The binder covered a patch of the target in which a loop, built around a proline and a leucine, ran between helical segments rich in lysine, with a second loop alongside. That target was the UPF0235 protein CFH03_01348 from unclassified Alphaproteobacteria, and the sequence used may be one domain of it. All structures and binding effects described here were computed, not measured.

Target sequence: MADSSPFSKAPGGTFLNLRLTPKASENRIGPVVTDADGEAVLKVAVTAPPEDGKANKAMIKLLAQSWRLPKIALSVKKGATGQRKTLLIDAPVAELLKRVDKNS

Starting design, a 79-residue minibinder: SNYTAEEKAAMMADYQRQKRALMPIIKPIYAVWSRVKYSGRDPGRAERLLQQLWGLEEQESQVDDRFVETRRQRRALLQ

Backbone model:
């Protein structure tokens, strides 16, 4: 069965699977969707363009502000140049799950 | 017909110097924030530390923005 959560426990925090859409009309967090491989991912949209890491920076700022974390608590572990990414977040998974549930 | 290698190196060194100056300030405050936040004992202090960290991180973002803009302006001037 597909896991309905884009979060999973990691050494040193929480992994987040997401898909980033750059050059969107507005910033947006959510919804959670299931990829073709059955993995849950959080969709994130930013208005920033993709080049020179601008979309990644905008994504980290958006998530940090929404989840009330310092930006240094978030890092890209996989997919720095692709739309599908894995972040490491220095926060307990239980706290992050509350944030996504409230946004639905 | 662009920046000289020396000009590019000087811009990069100045950018890195500014970034390096902020990180020794940010990291210790982040460590304290993390302990206070996840202890659960003093949410007001955790909030004040978060605001301090966000302020410093905004300064860091402004260093990035100035570097990108300076490169654009110099490239335009050399055309």

On the binder's first helix, Y30 and W33 lay against the target's P70 and its neighbours, while Y38 reached the target's A91 and P92. On the second helix, L50, L53, W54 and E57 gathered around target residues 68 to 72, and E47, E58 and D64 formed salt bridges with the target's R68, K61 and K57, respectively. Each mutant was built from the current lead, the best design so far, and compared with it.

## K19G/S34T

K19G/S34T was predicted to bind far more weakly than the starting design. Neither first-helix position touched the target steadily, before or after, yet the interface shifted. The binder's Y30 lost its packing on target P70 and A73 and its hydrogen bond to D90, while binder I29 and W33 settled against target I72. Glycine tends to destabilize helices and may have contributed, but this pair could not separate the two mutations.

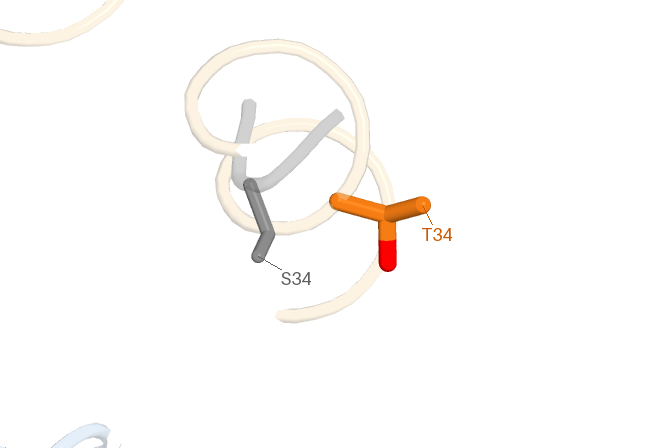
S34T, with the old binder overlaid on the new pose and no target residue near enough to draw; close-ups show old side chains in gray, new ones in orange and target residues in blue. Only one of the repeated predictions is pictured each time, with dashes for its possible hydrogen bonds; only those that persist from model to model count as bonds in the text.

## Y38M/E57D

The modelled interaction got much weaker with Y38M/E57D. Methionine at binder position 38 made no steady contact where tyrosine had rested on target A91 and P92. Binder E57 had packed on target P70 and K71 and hydrogen-bonded to the backbone of K71 and I72. Aspartate, one carbon shorter, kept only the bond to K71, suggesting that reach mattered. The salt bridge from binder E58 to target K61 also disappeared.

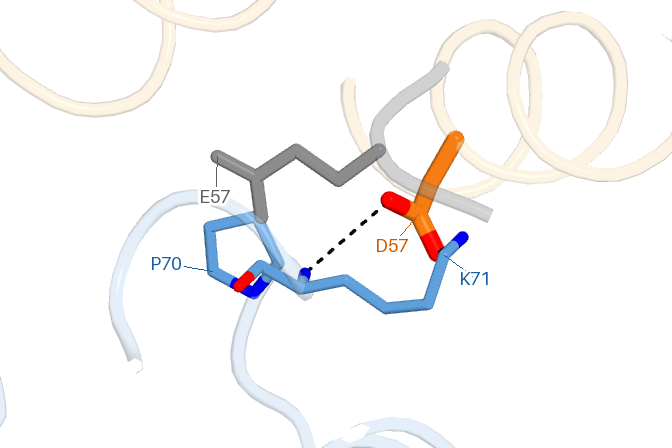
E57D beside target P70 and K71, with the old binder overlaid on the new pose.

## E47Q/L50I

E47Q/L50I scored below the current lead. Isoleucine at binder position 50 packed on the same target residues as leucine had: R68, L69 and P70. The visible change was one helical turn away, where neutral glutamine reduced the salt bridge with target R68 to a hydrogen bond. Lost charge pairing was a plausible cause, though it was not isolated.

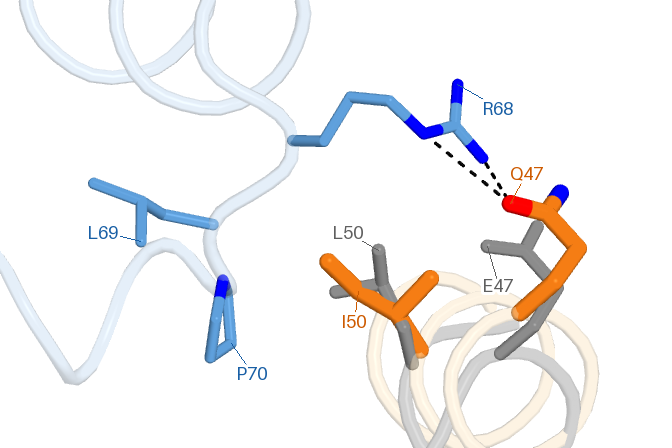
E47Q and L50I with target R68, L69 and P70.

## L50A/E57K

The calculation strongly disfavored L50A/E57K and could not place the binder reliably, so the new contacts were unknown. Alanine removed most of the side chain that had covered target R68, L69 and P70. Lysine replaced a hydrogen-bond acceptor with a positively charged donor, a poor partner for the backbone NH groups that binder E57 had presumably engaged.

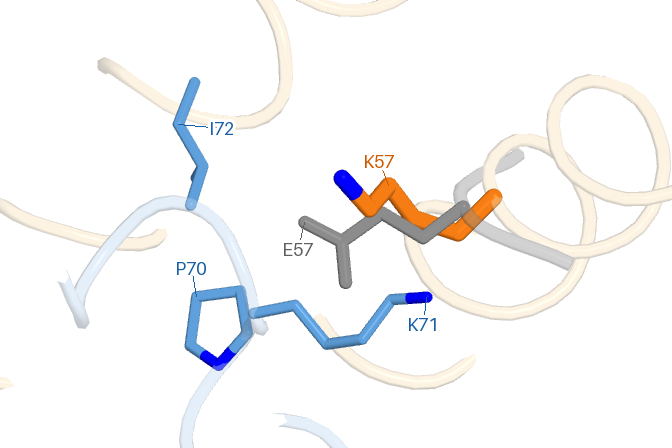
E57K placed on the earlier design's pose, near target P70, K71 and I72.

## L53Y/E58M

L53Y/E58M was predicted to weaken binding greatly, and no dependable complex emerged. Binder L53 had packed on target P70, where a larger, polar-tipped ring may have fitted badly. Methionine at binder position 58 had no charge with which to maintain the salt bridge to target K61. Either change could have been responsible.

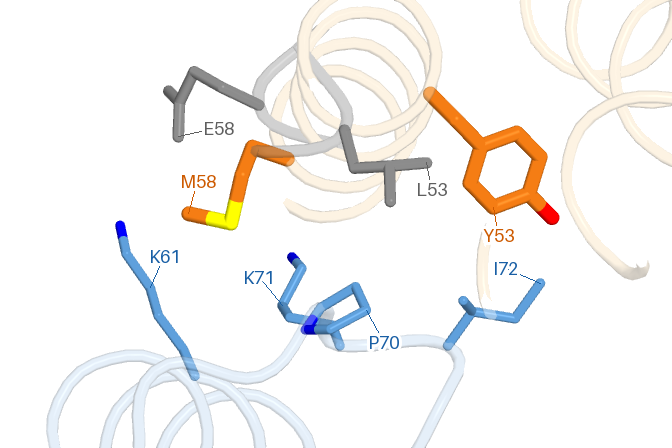
L53Y and E58M set into the earlier pose, with target K61, P70, K71 and I72.

## E60H/V63I

E60H/V63I left predicted binding essentially unchanged. Both positions lay on the binder's second helix and made no steady contact with the target in either form. Removing a charge and slightly enlarging a hydrophobic side chain were apparently tolerated here, but the mutant was not kept.

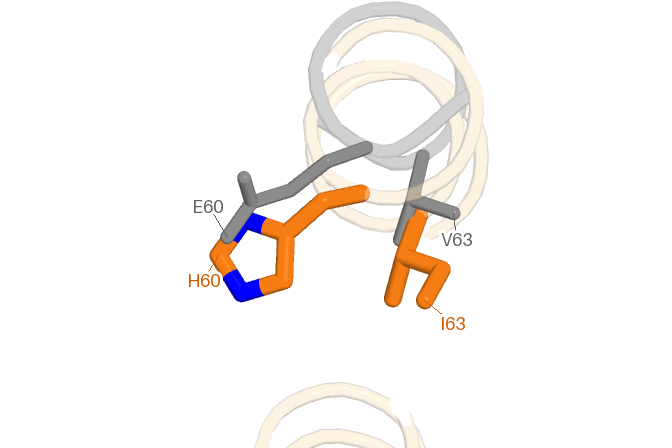
E60H and V63I, with no target residue close enough to show.

## W33I/D65Q

W33I/D65Q scored far below the current lead, with its placement on the target uncertain. The broad ring of binder W33 had covered target L69 and P70, an area that isoleucine probably could not span. Binder D65 had only grazed target K57. This made the tryptophan the likelier source of the loss, although the acid's charge was removed too.

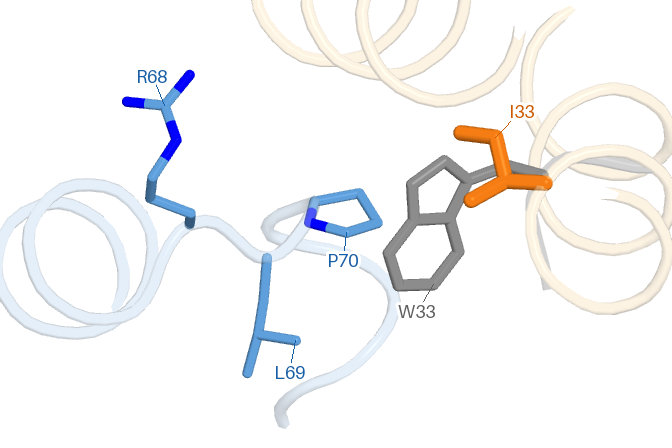
W33I modelled on the earlier pose, beside target R68, L69 and P70.

## E47D/E57R

With E47D/E57R, the modelled interaction became far weaker and the binding geometry was unresolved. Aspartate kept the charge of binder E47 but shortened its reach toward target R68. Arginine at binder position 57 reversed a charge next to target K71 and, like lysine, could not accept hydrogen bonds from the target's backbone.

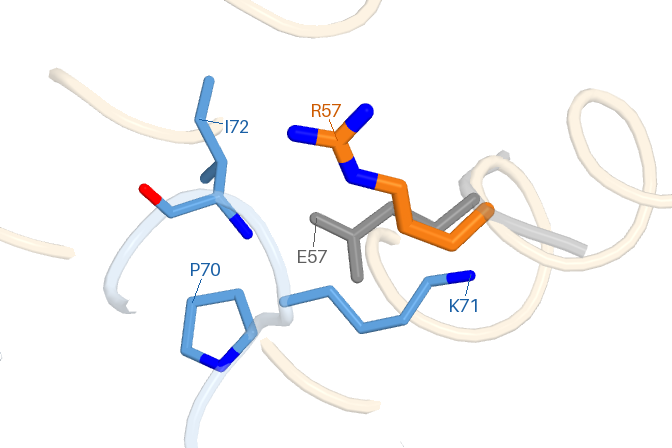
E57R overlaid on the earlier pose, facing target P70, K71 and I72.

## Y30I/L50D

Y30I/L50D was heavily disfavored by the calculation, which found no convincing docked arrangement. Binder Y30 had done two jobs, packing on target P70, I72 and A73 and hydrogen-bonding to D90. Isoleucine had neither the ring nor the hydroxyl. On the other helix, aspartate put a charge where binder L50 had met the nonpolar L69 and P70 of the target, probably at a cost in shedding water.

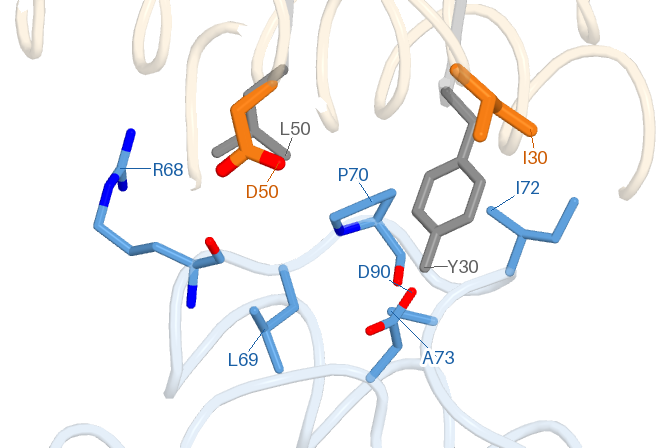
Y30I and L50D on the earlier pose, among target R68, L69, P70, I72, A73 and D90.

## E47L/D64N

E47L/D64N was predicted to bind more weakly than the current lead. Leucine at binder position 47 made no steady contact, leaving target R68 without its salt bridge. Asparagine at binder position 64 only brushed target K57, but the neighbouring binder D65 took over that charge pairing. The uncompensated loss at R68 therefore seemed the more likely cause, in keeping with E47Q/L50I.

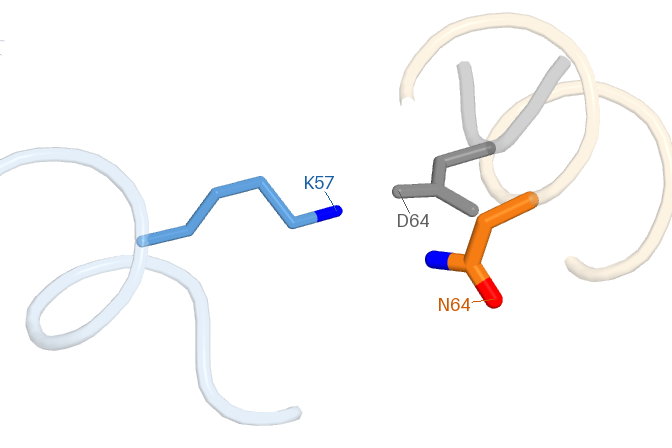
D64N next to target K57.

## Y38M/E57R

Y38M/E57R fell far below the current lead in the calculation and yielded no trustworthy pose. It removed the binder's aromatic contact with target A91 and P92 and again put a positive side chain where glutamate had bonded to the backbone of target K71 and I72. Both mutations had appeared in earlier weak mutants, so their shares remained unclear.

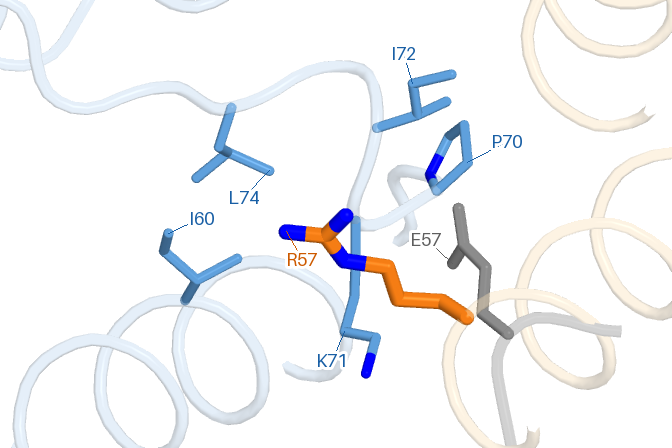
E57R transferred to the earlier pose, with target I60, P70, K71, I72 and L74.

## P24A/K37H

P24A/K37H was predicted to strengthen binding, and it became the current lead. Binder K37 had made no steady contact, whereas histidine hydrogen-bonded to target E95, in the helix following the second loop. The adjacent binder Y38 gave up target A91 but stayed on P92 and also bonded to E95. Position 24 did not contact the target in either form, though replacing proline with alanine may have regularized the binder's first helix. Both mutations were carried forward, and the gain could not be assigned to either alone.

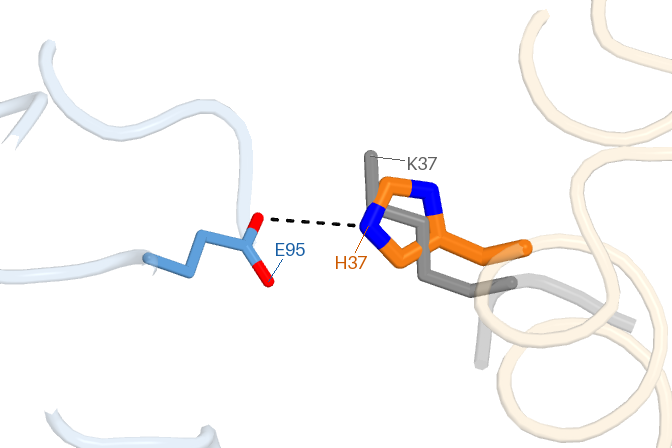
K37H and target E95.

## Y38R/L50V

Y38R/L50V scored about level with the new lead and was not adopted. Arginine at binder position 38 traded tyrosine's contacts with target P92 and E95 for a salt bridge to D90, and binder Y30 and W33 gained packing on D90. The smaller valine at position 50 kept only target R68. Binder Y30 also left target P70, while binder E58 and S61 lost their links to target K61 and K57, respectively. Gains and losses may have cancelled, and neither Y38 nor L50 appeared irreplaceable.

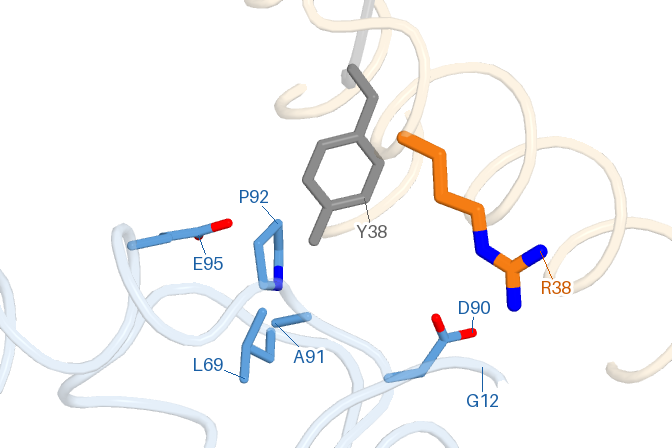
Y38R amid target G12, L69, D90, A91, P92 and E95.

## G44A/E60H

The calculation was indifferent to G44A/E60H, and the lead stayed as it was. Neither second-helix position had a steady target partner before or after mutation. Alanine usually suits a helix better than glycine, but no net benefit appeared, and binder S61 lost a hydrogen bond to target K57.

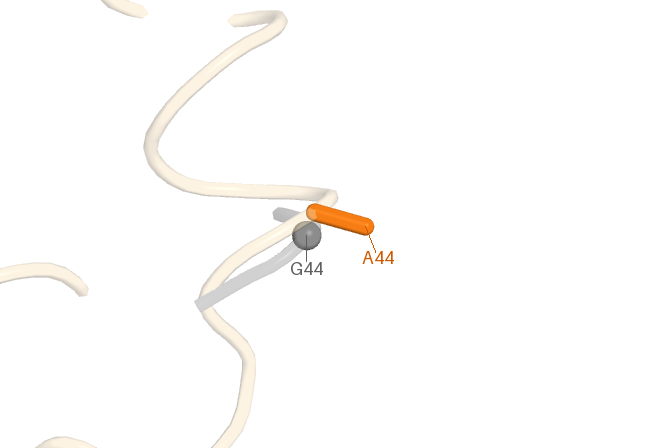
G44A, with no target residue within drawing range.

## L53F/E57K

L53F/E57K made the modelled interaction much weaker, leaving the binder without a well-defined position. Binder L53 and E57, a turn apart, had both packed on target P70. Phenylalanine kept the hydrophobic character but added bulk, while lysine again withdrew the carboxylate from the target's backbone. Because E57K was present, little could be concluded about phenylalanine itself.

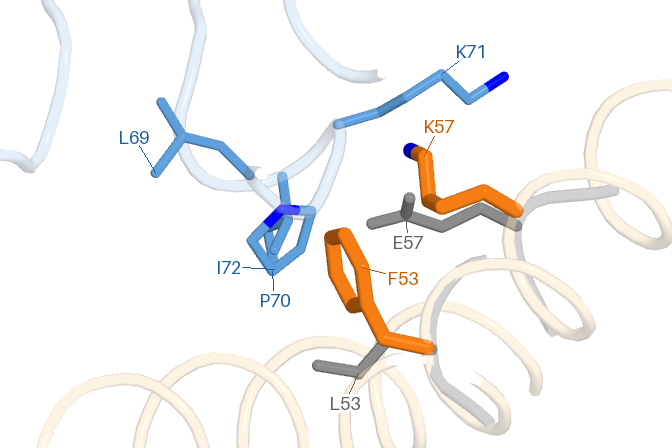
L53F and E57K superimposed on the earlier pose, around target L69, P70, K71 and I72.

## L53K/E57N

A large drop in predicted binding followed L53K/E57N, and the complex could not be modelled with confidence. Lysine put a positive charge at the binder's nonpolar contact with target P70. Asparagine could still accept a hydrogen bond, but it was neutral and shorter than glutamate, so it may have failed to span the backbone of target K71 and I72.

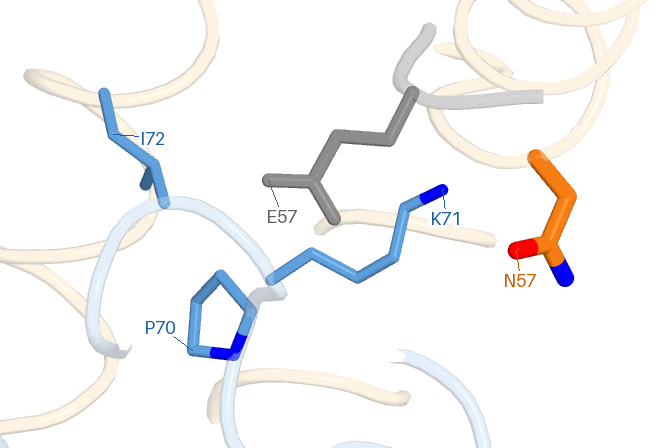
E57N in the earlier pose, alongside target P70, K71 and I72.

## E57F/D64N

E57F/D64N was predicted to bind much more weakly, with no reliable binding mode. Phenylalanine could in principle pack on target P70 but offered no hydrogen bonds to the backbone beyond it. Asparagine removed the charge that binder D64 had paired with target K57. Since an earlier mutant containing D64N had lost less and kept its pose, suspicion fell mainly on E57F.

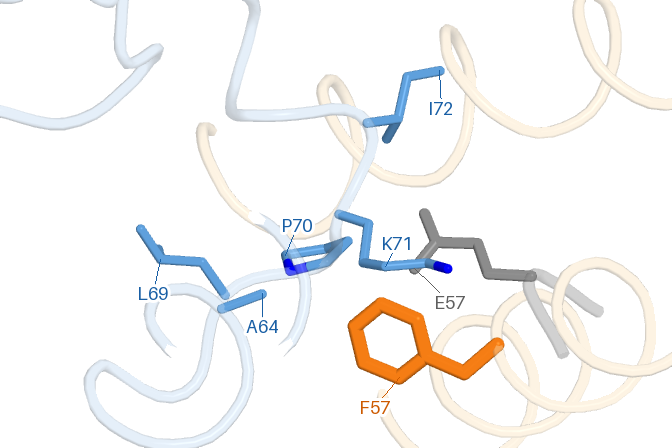
E57F mapped onto the earlier pose, near target A64, L69, P70, K71 and I72.

## I26V/E58K

The calculation placed I26V/E58K far below the current lead and did not settle on a credible pose. Binder I26, on the first helix, had packed on target I72, and valine trimmed that side chain by one carbon. Lysine at binder position 58 set a positive charge opposite target K61, its former salt-bridge partner. Repulsion was the more obvious explanation, though it was not tested alone.

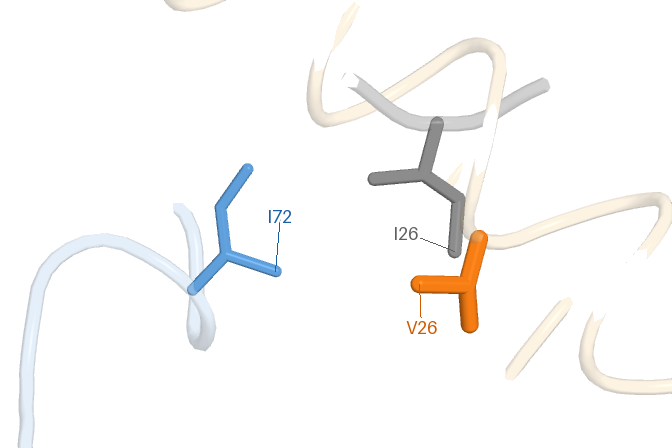
I26V shown on the earlier pose, beside target I72.

## S34T/F67L

The modelled interaction got stronger with S34T/F67L, which became the current lead. Neither binder position 34, on the first helix, nor 67, on the second, contacted the target steadily before or after, so the contacts did not explain the gain. A change in the binder's own packing was possible. S34T had also been in the much weaker K19G/S34T, which cast more suspicion on the glycine there, although the backgrounds differed.

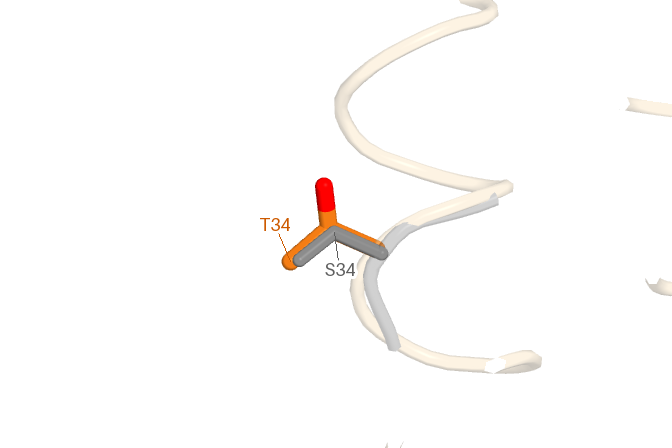
S34T, with no target residue near enough to appear.

## The final design and the target's preferences

The best design overall carried P24A/S34T/K37H/F67L. It had a confidently modelled interface and was predicted to bind far more tightly than the start.

Final sequence: SNYTAEEKAAMMADYQRQKRALMAIIKPIYAVWTRVHYSGRDPGRAERLLQQLWGLEEQESQVDDRLVETRRQRRALLQ

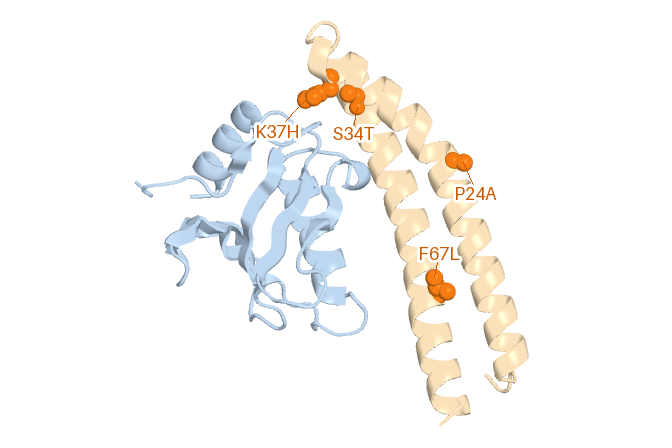
The whole final complex, with the target in pale blue, the binder in pale orange and side chains that differ from the start as orange spheres.

The predictions favored keeping a hydrophobic cover over target residues 68 to 73: aromatic side chains at binder positions 30, 33 and 54, and aliphatic ones at 26, 50 and 53, with M23 also resting on target I72. Within that cover they favored glutamate at binder position 57, apparently for its ability to reach and hydrogen-bond to the backbone of target K71 and I72. Every mutant that replaced it scored far lower, though each carried a second mutation.

Around this centre, the calculations favored binder acids facing the target's bases: E47 for R68, E58 for K61, and D64 or D65 for K57. Near target D90 and E95, hydrogen-bond donors suited the surface, as binder Y30, H37 and Y38 illustrated, and arginine at 38 was tolerated alongside L50V. The predictions argued against positive charge at binder positions 57 and 58, charged groups against target P70, and smaller replacements for Y30 and W33. Positions outside the interface also deserved care, since mutants confined to them moved predicted binding in both directions.